# Exploring a nanobody's interface with a DUF2147 protein

The target is a DUF2147 domain-containing protein from Rhodoblastus: MKRNYWAALVAASGIALTIAAPAAWATEIAGDYTRPNGDKARVSVSDGKLYCKIVSGSQPGFEMCHGMEKTGAGIWQGGQMKHPSMPGMMTFNGTVTATASGLSIKGCAVGQSMCDAENWARN

The starting binder is a nanobody: QVQLQESGGGLVQAGGSLRLSCAGSGRISSFYEVAWFRQAPGKEREFVSSINMAGGSTVYRDSVKGRFTIARDNAANAVYLQMNSLKPEDTAVYYCAARRMFSETYYWGQGTQVTVSS

Backbone model:
Amino acid sequence: MKRNYWAALVAASGIALTIAAPAAWATEIAGDYTRPNGDKARVSVSDGKLYCKIVSGSQPGFEMCHGMEKTGAGIWQGGQMKHPSMPGMMTFNGTVTATASGLSIKGCAVGQSMCDAENWARN
Amino acid sequence: QVQLQESGGGLVQAGGSLRLSCAGSGRISSFYEVAWFRQAPGKEREFVSSINMAGGSTVYRDSVKGRFTIARDNAANAVYLQMNSLKPEDTAVYYCAARRMFSETYYWGQGTQVTVSS
Repeated sequence: MKRNYWAALVAASGIALTIAAPAAWATEIAGDYTRPNGDKARVSVSDGKLYCKIVSGSQPGFEMCHGMEKTGAGIWQGGQMKHPSMPGMMTFNGTVTATASGLSIKGCAVGQSMCDAENWARN
Repeated sequence: QVQLQESGGGLVQAGGSLRLSCAGSGRISSFYEVAWFRQAPGKEREFVSSINMAGGSTVYRDSVKGRFTIARDNAANAVYLQMNSLKPEDTAVYYCAARRMFSETYYWGQGTQVTVSS
């Protein structure tokens, strides 16, 4: 009689393999990126907040994202963003959005009338 | 696809005034910085003045401070350069230039001739 528990073991094995595969990559905006001008940038998440800086290229160490809040799936926002093309003390309200190929940075100033965007490619 | 167009150039006697205008095919208030440059024959293009469109702050070349005023008029969709007390050394082609917030690259107008006779 082969009514032993091999069918139960196969079901448990199938469930375990399925659960292990999907979770980590969808949350990992953190990593290394290339800016349109060729600069290398690094994104990190610390205490649930997003940070990013240029790590090589024209201005190594320049922090573009500081303490951005998650406001949706793959969406981070903050009012203290900086850009190398702006005066060093000037900040803007920005949104960092995860994309299929990397991320997008969108910023607007002066009541949303002055907007620009920059796309980074994931390394 | 953004195009800038200068106007208001011409011939003027020394001590006179001109007002240059810069208009865009789109909204000029969408630019982060709008600037005027000039180029005299045989010389390099040089900075004249700029306005930061976010905060309205202005910068002037030392030789034009007190004589030239840059200003924006968002209702007219334009940036102006008021040039007073003009001197023969101000003779040049004047260019409007504008850049977006994240760009180091200017969009350039075609230029307008300013000629100051003695």

The site combines target loops carrying H83, S85, M86, M90, F92, A109 and M114 with strands carrying G107 and C115 through E118. The binder reaches it with Y32 in CDR1, A54 in CDR2 and R99 through F102 in CDR3, numbered sequentially rather than by an antibody scheme.

All structures and binding changes here are computed, not measured. Each trial mutates the binder and is compared with the template, the best design so far.

## A54L/R100K/S103N

Does A54L/R100K/S103N improve binding over the template?

Prediction: Yes, binding improves. In CDR2, A54 reaches only target M114, while the larger leucine also meets M90 and Q112. In CDR3, lysine stays against target D116 but lacks R100's salt bridge to it and hydrogen bond to the C115 backbone. Position 103 remains peripheral, and binder E104 gains a hydrogen bond to target S85.

Better coverage of the methionines is a plausible benefit, though no mutation can be credited alone. All three enter the template.

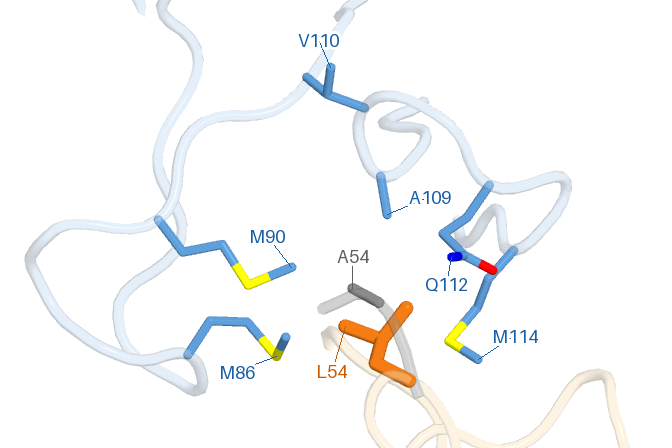
A54L near target M90, Q112 and M114, with the old side chain gray, the new one orange and target residues blue. Only one of the repeated predictions is pictured each time, with dashes for its possible hydrogen bonds; the description keeps to bonds found in a majority of the models.

## R99H

Is R99H worth pursuing for binding?

Prediction: No, it binds far worse. R99 in CDR3 hydrogen-bonds to the backbone of target S85, and with histidine no reliable bound arrangement emerges. The shorter side chain may be unable to reach that backbone.

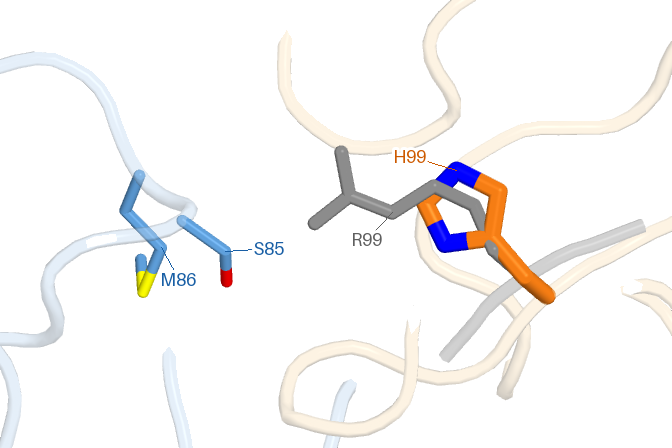
R99H beside target S85 and M86.

## E33R

Does E33R affect how the nanobody binds?

Prediction: It seems to: binding improves. Neither glutamate nor arginine at this CDR1 position makes a lasting target contact. Elsewhere, binder L54 gains target A109 and binder F102 gains M86, so the charge reversal may act indirectly, perhaps by settling the loops. E33R joins the template.

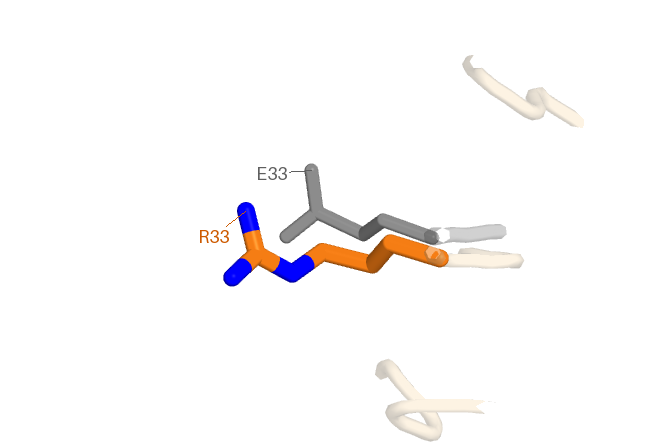
E33R, with no target residue close enough to be drawn.

## K100G

Is binding impaired by K100G?

Prediction: Yes, severely. In the current template, K100 only grazes target D116, as does glycine, while binder F102 loses M86. These small changes hardly explain the drop. Glycine may loosen CDR3, or the positive charge near D116 may be missed.

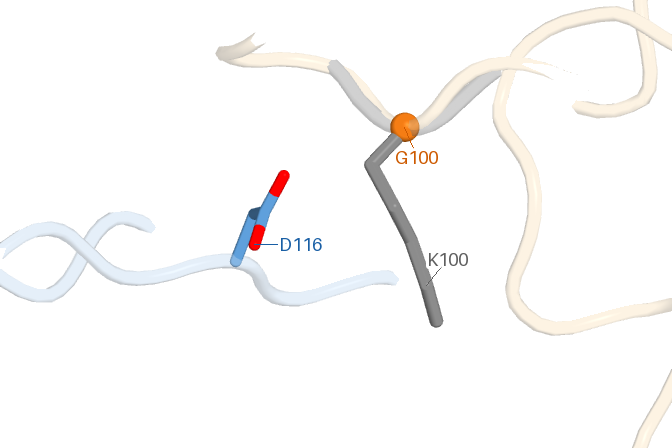
K100G beside target D116.

## S30N/F31M/R99Y

How does S30N/F31M/R99Y bind compared with the template?

Prediction: Much more weakly. S30 and F31 in CDR1 just brush target M114, and R99 bonds to the S85 backbone. The variant cannot be placed confidently on the target. Losing the arginine is a likely contributor, given R99H, but the CDR1 mutations may also matter.

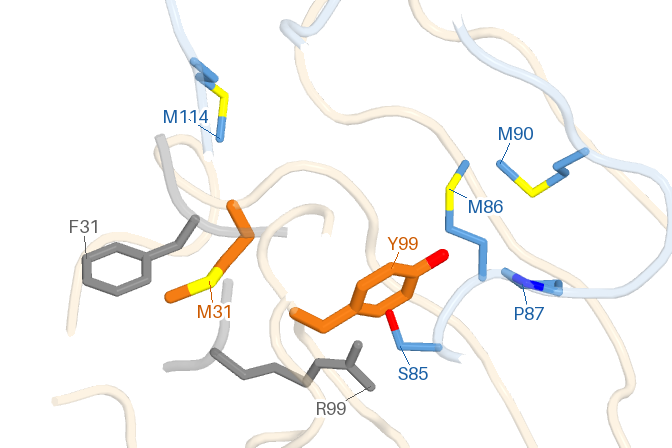
R99Y and F31M near target S85, M86 and M114.

## M53V

Does the M53V version improve on the template's binding?

Prediction: No, binding declines sharply. M53 in CDR2 has only a glancing contact with target M114, which valine does not keep, and binder F102 loses M86. So little direct contact leaves the large effect unexplained, although a branched side chain might disturb the loop carrying L54.

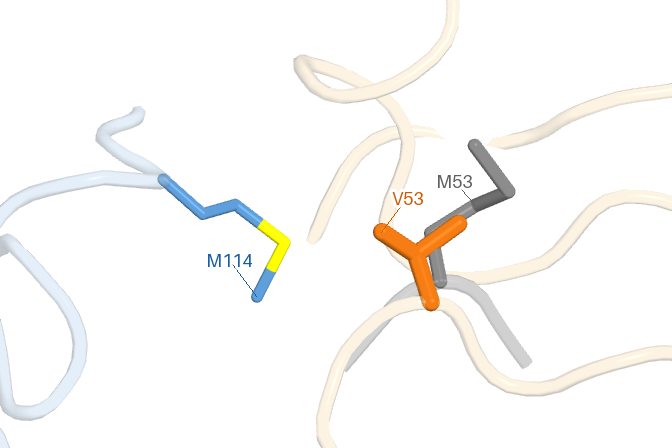
M53V near target M114.

## L54V

Is L54V a variant to pursue?

Prediction: No, it binds worse. Leucine spans target M90, A109 and M114, whereas valine keeps the methionines but falls short of A109. Binder F102 also loses M86. Valine is still hydrophobic, so the cost probably reflects its shorter reach.

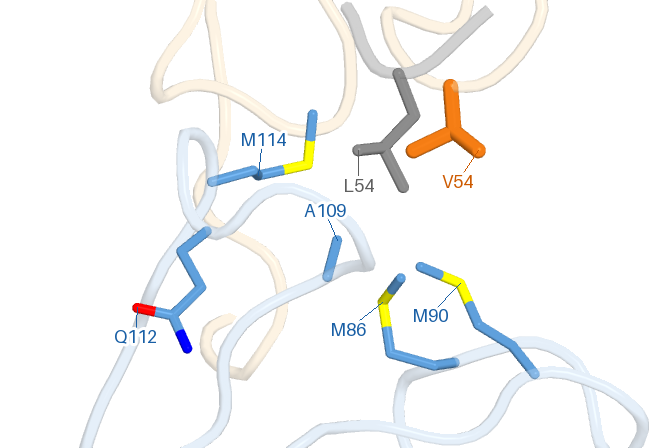
L54V among target M90, A109 and M114.

## F102R

Does F102R change binding?

Prediction: It appears to: binding weakens greatly. F102 in CDR3 nestles among target H83, M86, F92, G107, D116 and A117, with a backbone hydrogen bond to D116. Arginine yields no dependable model of the complex. A charged group is probably a poor fit for this largely nonpolar pocket, despite the aspartate nearby.

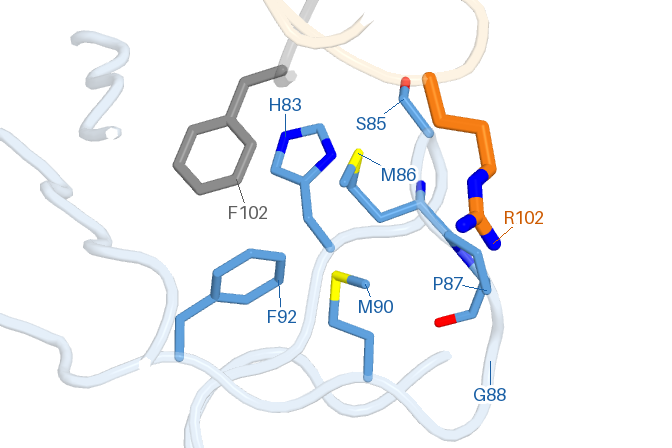
F102R, laid onto the template's pose, near target H83, M86 and F92.

## L54Q

Does L54Q impair binding?

Prediction: Yes, heavily. Of leucine's target partners, glutamine keeps M114 but gives up M90 and A109, and binder F102 loses M86. Glutamine is long enough but polar, so together with L54V this suggests the patch favors both reach and hydrophobicity.

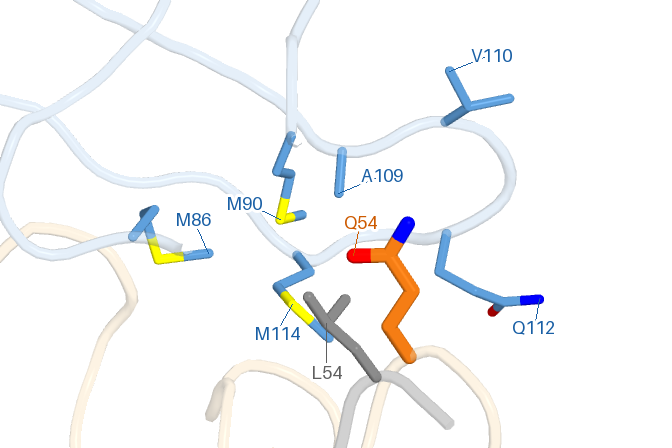
L54Q among target M90, A109 and M114.

## M101F

How does M101F compare with the template?

Prediction: It binds much more weakly. M101 in CDR3 lies against target M86, F92, M114, C115 and D116. Phenylalanine keeps the backbone hydrogen bond to D116 but trades F92 and C115 for M90 and A109. Binder N103 gains a backbone bond to D116, while L54 loses A109 and F102 loses M86. The rigid ring may intrude on L54's space where flexible methionine fits.

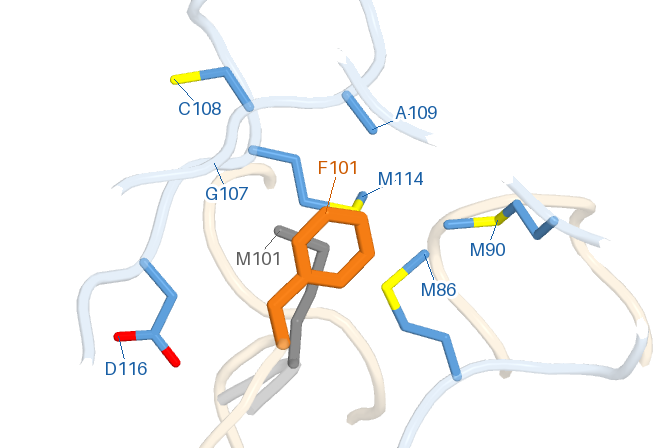
M101F among target M86, M90, A109, M114 and D116.

## S30A/F31I/M53Y

Is binding improved in the S30A/F31I/M53Y version?

Prediction: No, it falls steeply. Position 30 loses its light touch on target M114, while position 31 keeps its own. Y53 makes fuller contact than methionine, resting against V110 and M114, and binder K100 forms a salt bridge with D116.

However, binder L54 loses A109 and F102 loses M86. Gains at the rim may come at the center's expense, though the mutations cannot be judged separately.

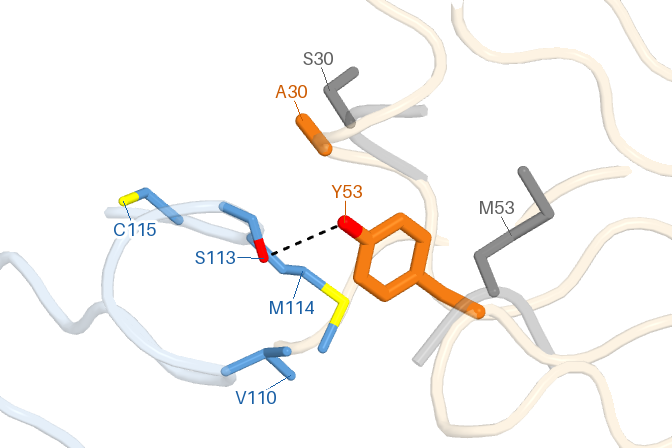
M53Y and S30A near target V110, M114 and C115.

## Y32F

Is Y32F worth taking further?

Prediction: No, it binds less well. Y32 in CDR1 rests against target M86 and M114, and phenylalanine keeps both and adds P87. Yet binder L54 loses A109, F102 loses M86, and M101 no longer packs against D116. The hydroxyl has no evident hydrogen bond to the target, so it may help position neighboring binder residues.

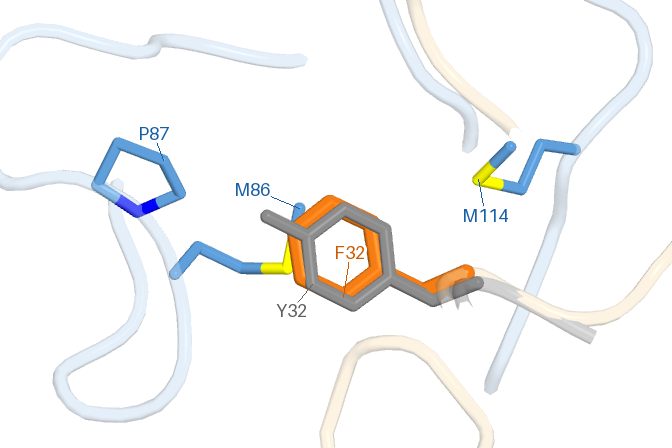
Y32F beside target M86, P87 and M114.

## S30D/Y32M/F102W

Does S30D/Y32M/F102W have an effect on binding?

Prediction: It seems to: binding is far weaker. D30 gains a hydrogen bond to the target C115 backbone, but M32 only skims the methionines that tyrosine covers. W102 extends to target M81, I105 and K106 while leaving M86. Binder R99 and E104 both lose their hydrogen bonds to S85, and L54 loses A109.

The bulkier ring may displace CDR3, but losing Y32 could also be responsible.

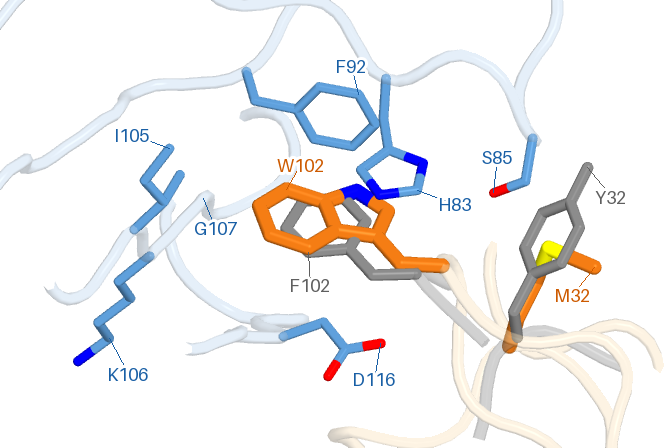
F102W and Y32M, with target H83, S85, F92, I105 and K106 among the residues drawn.

## G55D/K100R/E104G

Is binding impaired by G55D/K100R/E104G?

Prediction: Yes, greatly, and the variant has no trustworthy bound position. In the template, G55 in CDR2 makes no lasting contact, K100 grazes target D116, and E104 in CDR3 hydrogen-bonds to S85. The starting design accommodates R100, so suspicion falls more on removing the glutamate or replacing the flexible G55, though neither is tested alone.

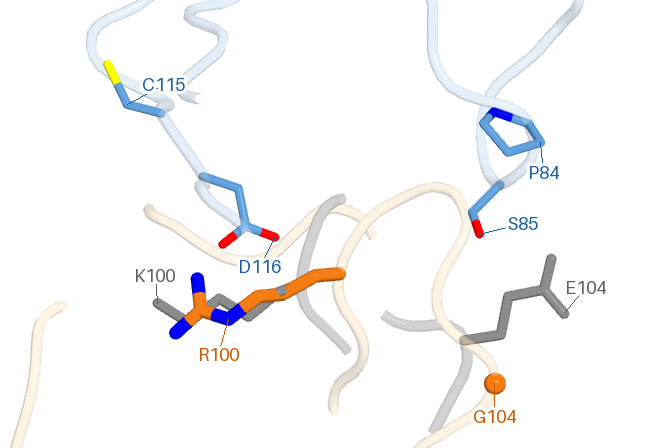
K100R and E104G, laid onto the template's pose, near target S85 and D116.

## F102Y

How does the F102Y variant bind relative to the template?

Prediction: Far more weakly. Tyrosine adds only a hydroxyl to the ring that sits against target H83, M86 and F92, yet no convincing complex results. As with arginine, the pocket may lack room or a suitable partner for a polar tip.

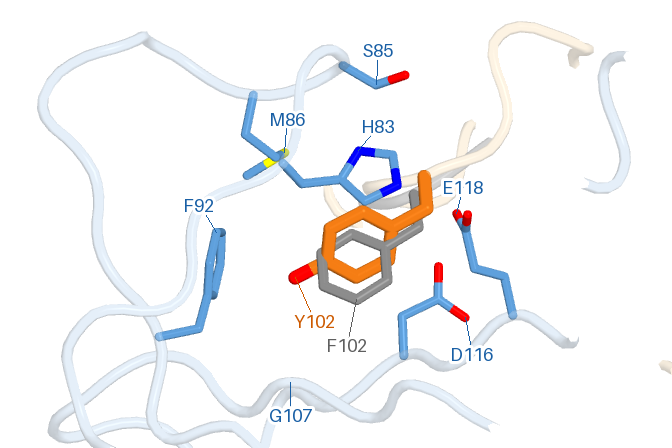
F102Y, laid onto the template's pose, near target H83, F92, G107 and E118.

## What the target wants from a binder

The best design overall carries E33R/A54L/R100K/S103N: QVQLQESGGGLVQAGGSLRLSCAGSGRISSFYRVAWFRQAPGKEREFVSSINMLGGSTVYRDSVKGRFTIARDNAANAVYLQMNSLKPEDTAVYYCAARKMFNETYYWGQGTQVTVSS

It is predicted to bind far better than the starting nanobody, with moderate confidence in the modelled interface.

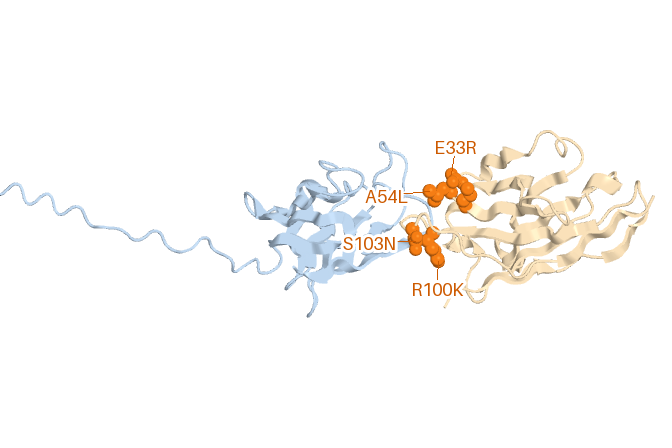
The final complex, with the target pale blue, the binder pale orange and side chains that differ from the start as orange spheres.

The predictions favor a hydrophobic center with closely fitted side chains. On the binder, that means phenylalanine at 102 against target H83 and F92, and flexible methionine at 101, both bonded through their backbones to D116. Leucine at 54 covers target M90, A109 and M114, and tyrosine at 32 covers M86 and M114.

At the polar edge, they favor keeping binder R99 and E104 bonded to target S85, although E104's own contribution is not isolated. R33, M53 and K100 also fare better than their singly tested alternatives despite little or no direct contact.

The changes to avoid, on these predictions, are a polar tip at 102, an aromatic ring at 101, a short or polar residue at 54, histidine at 99, glycine at 100, valine at 53 and loss of the Y32 hydroxyl. New contacts alone do not assure better predicted binding, especially when existing ones are disturbed.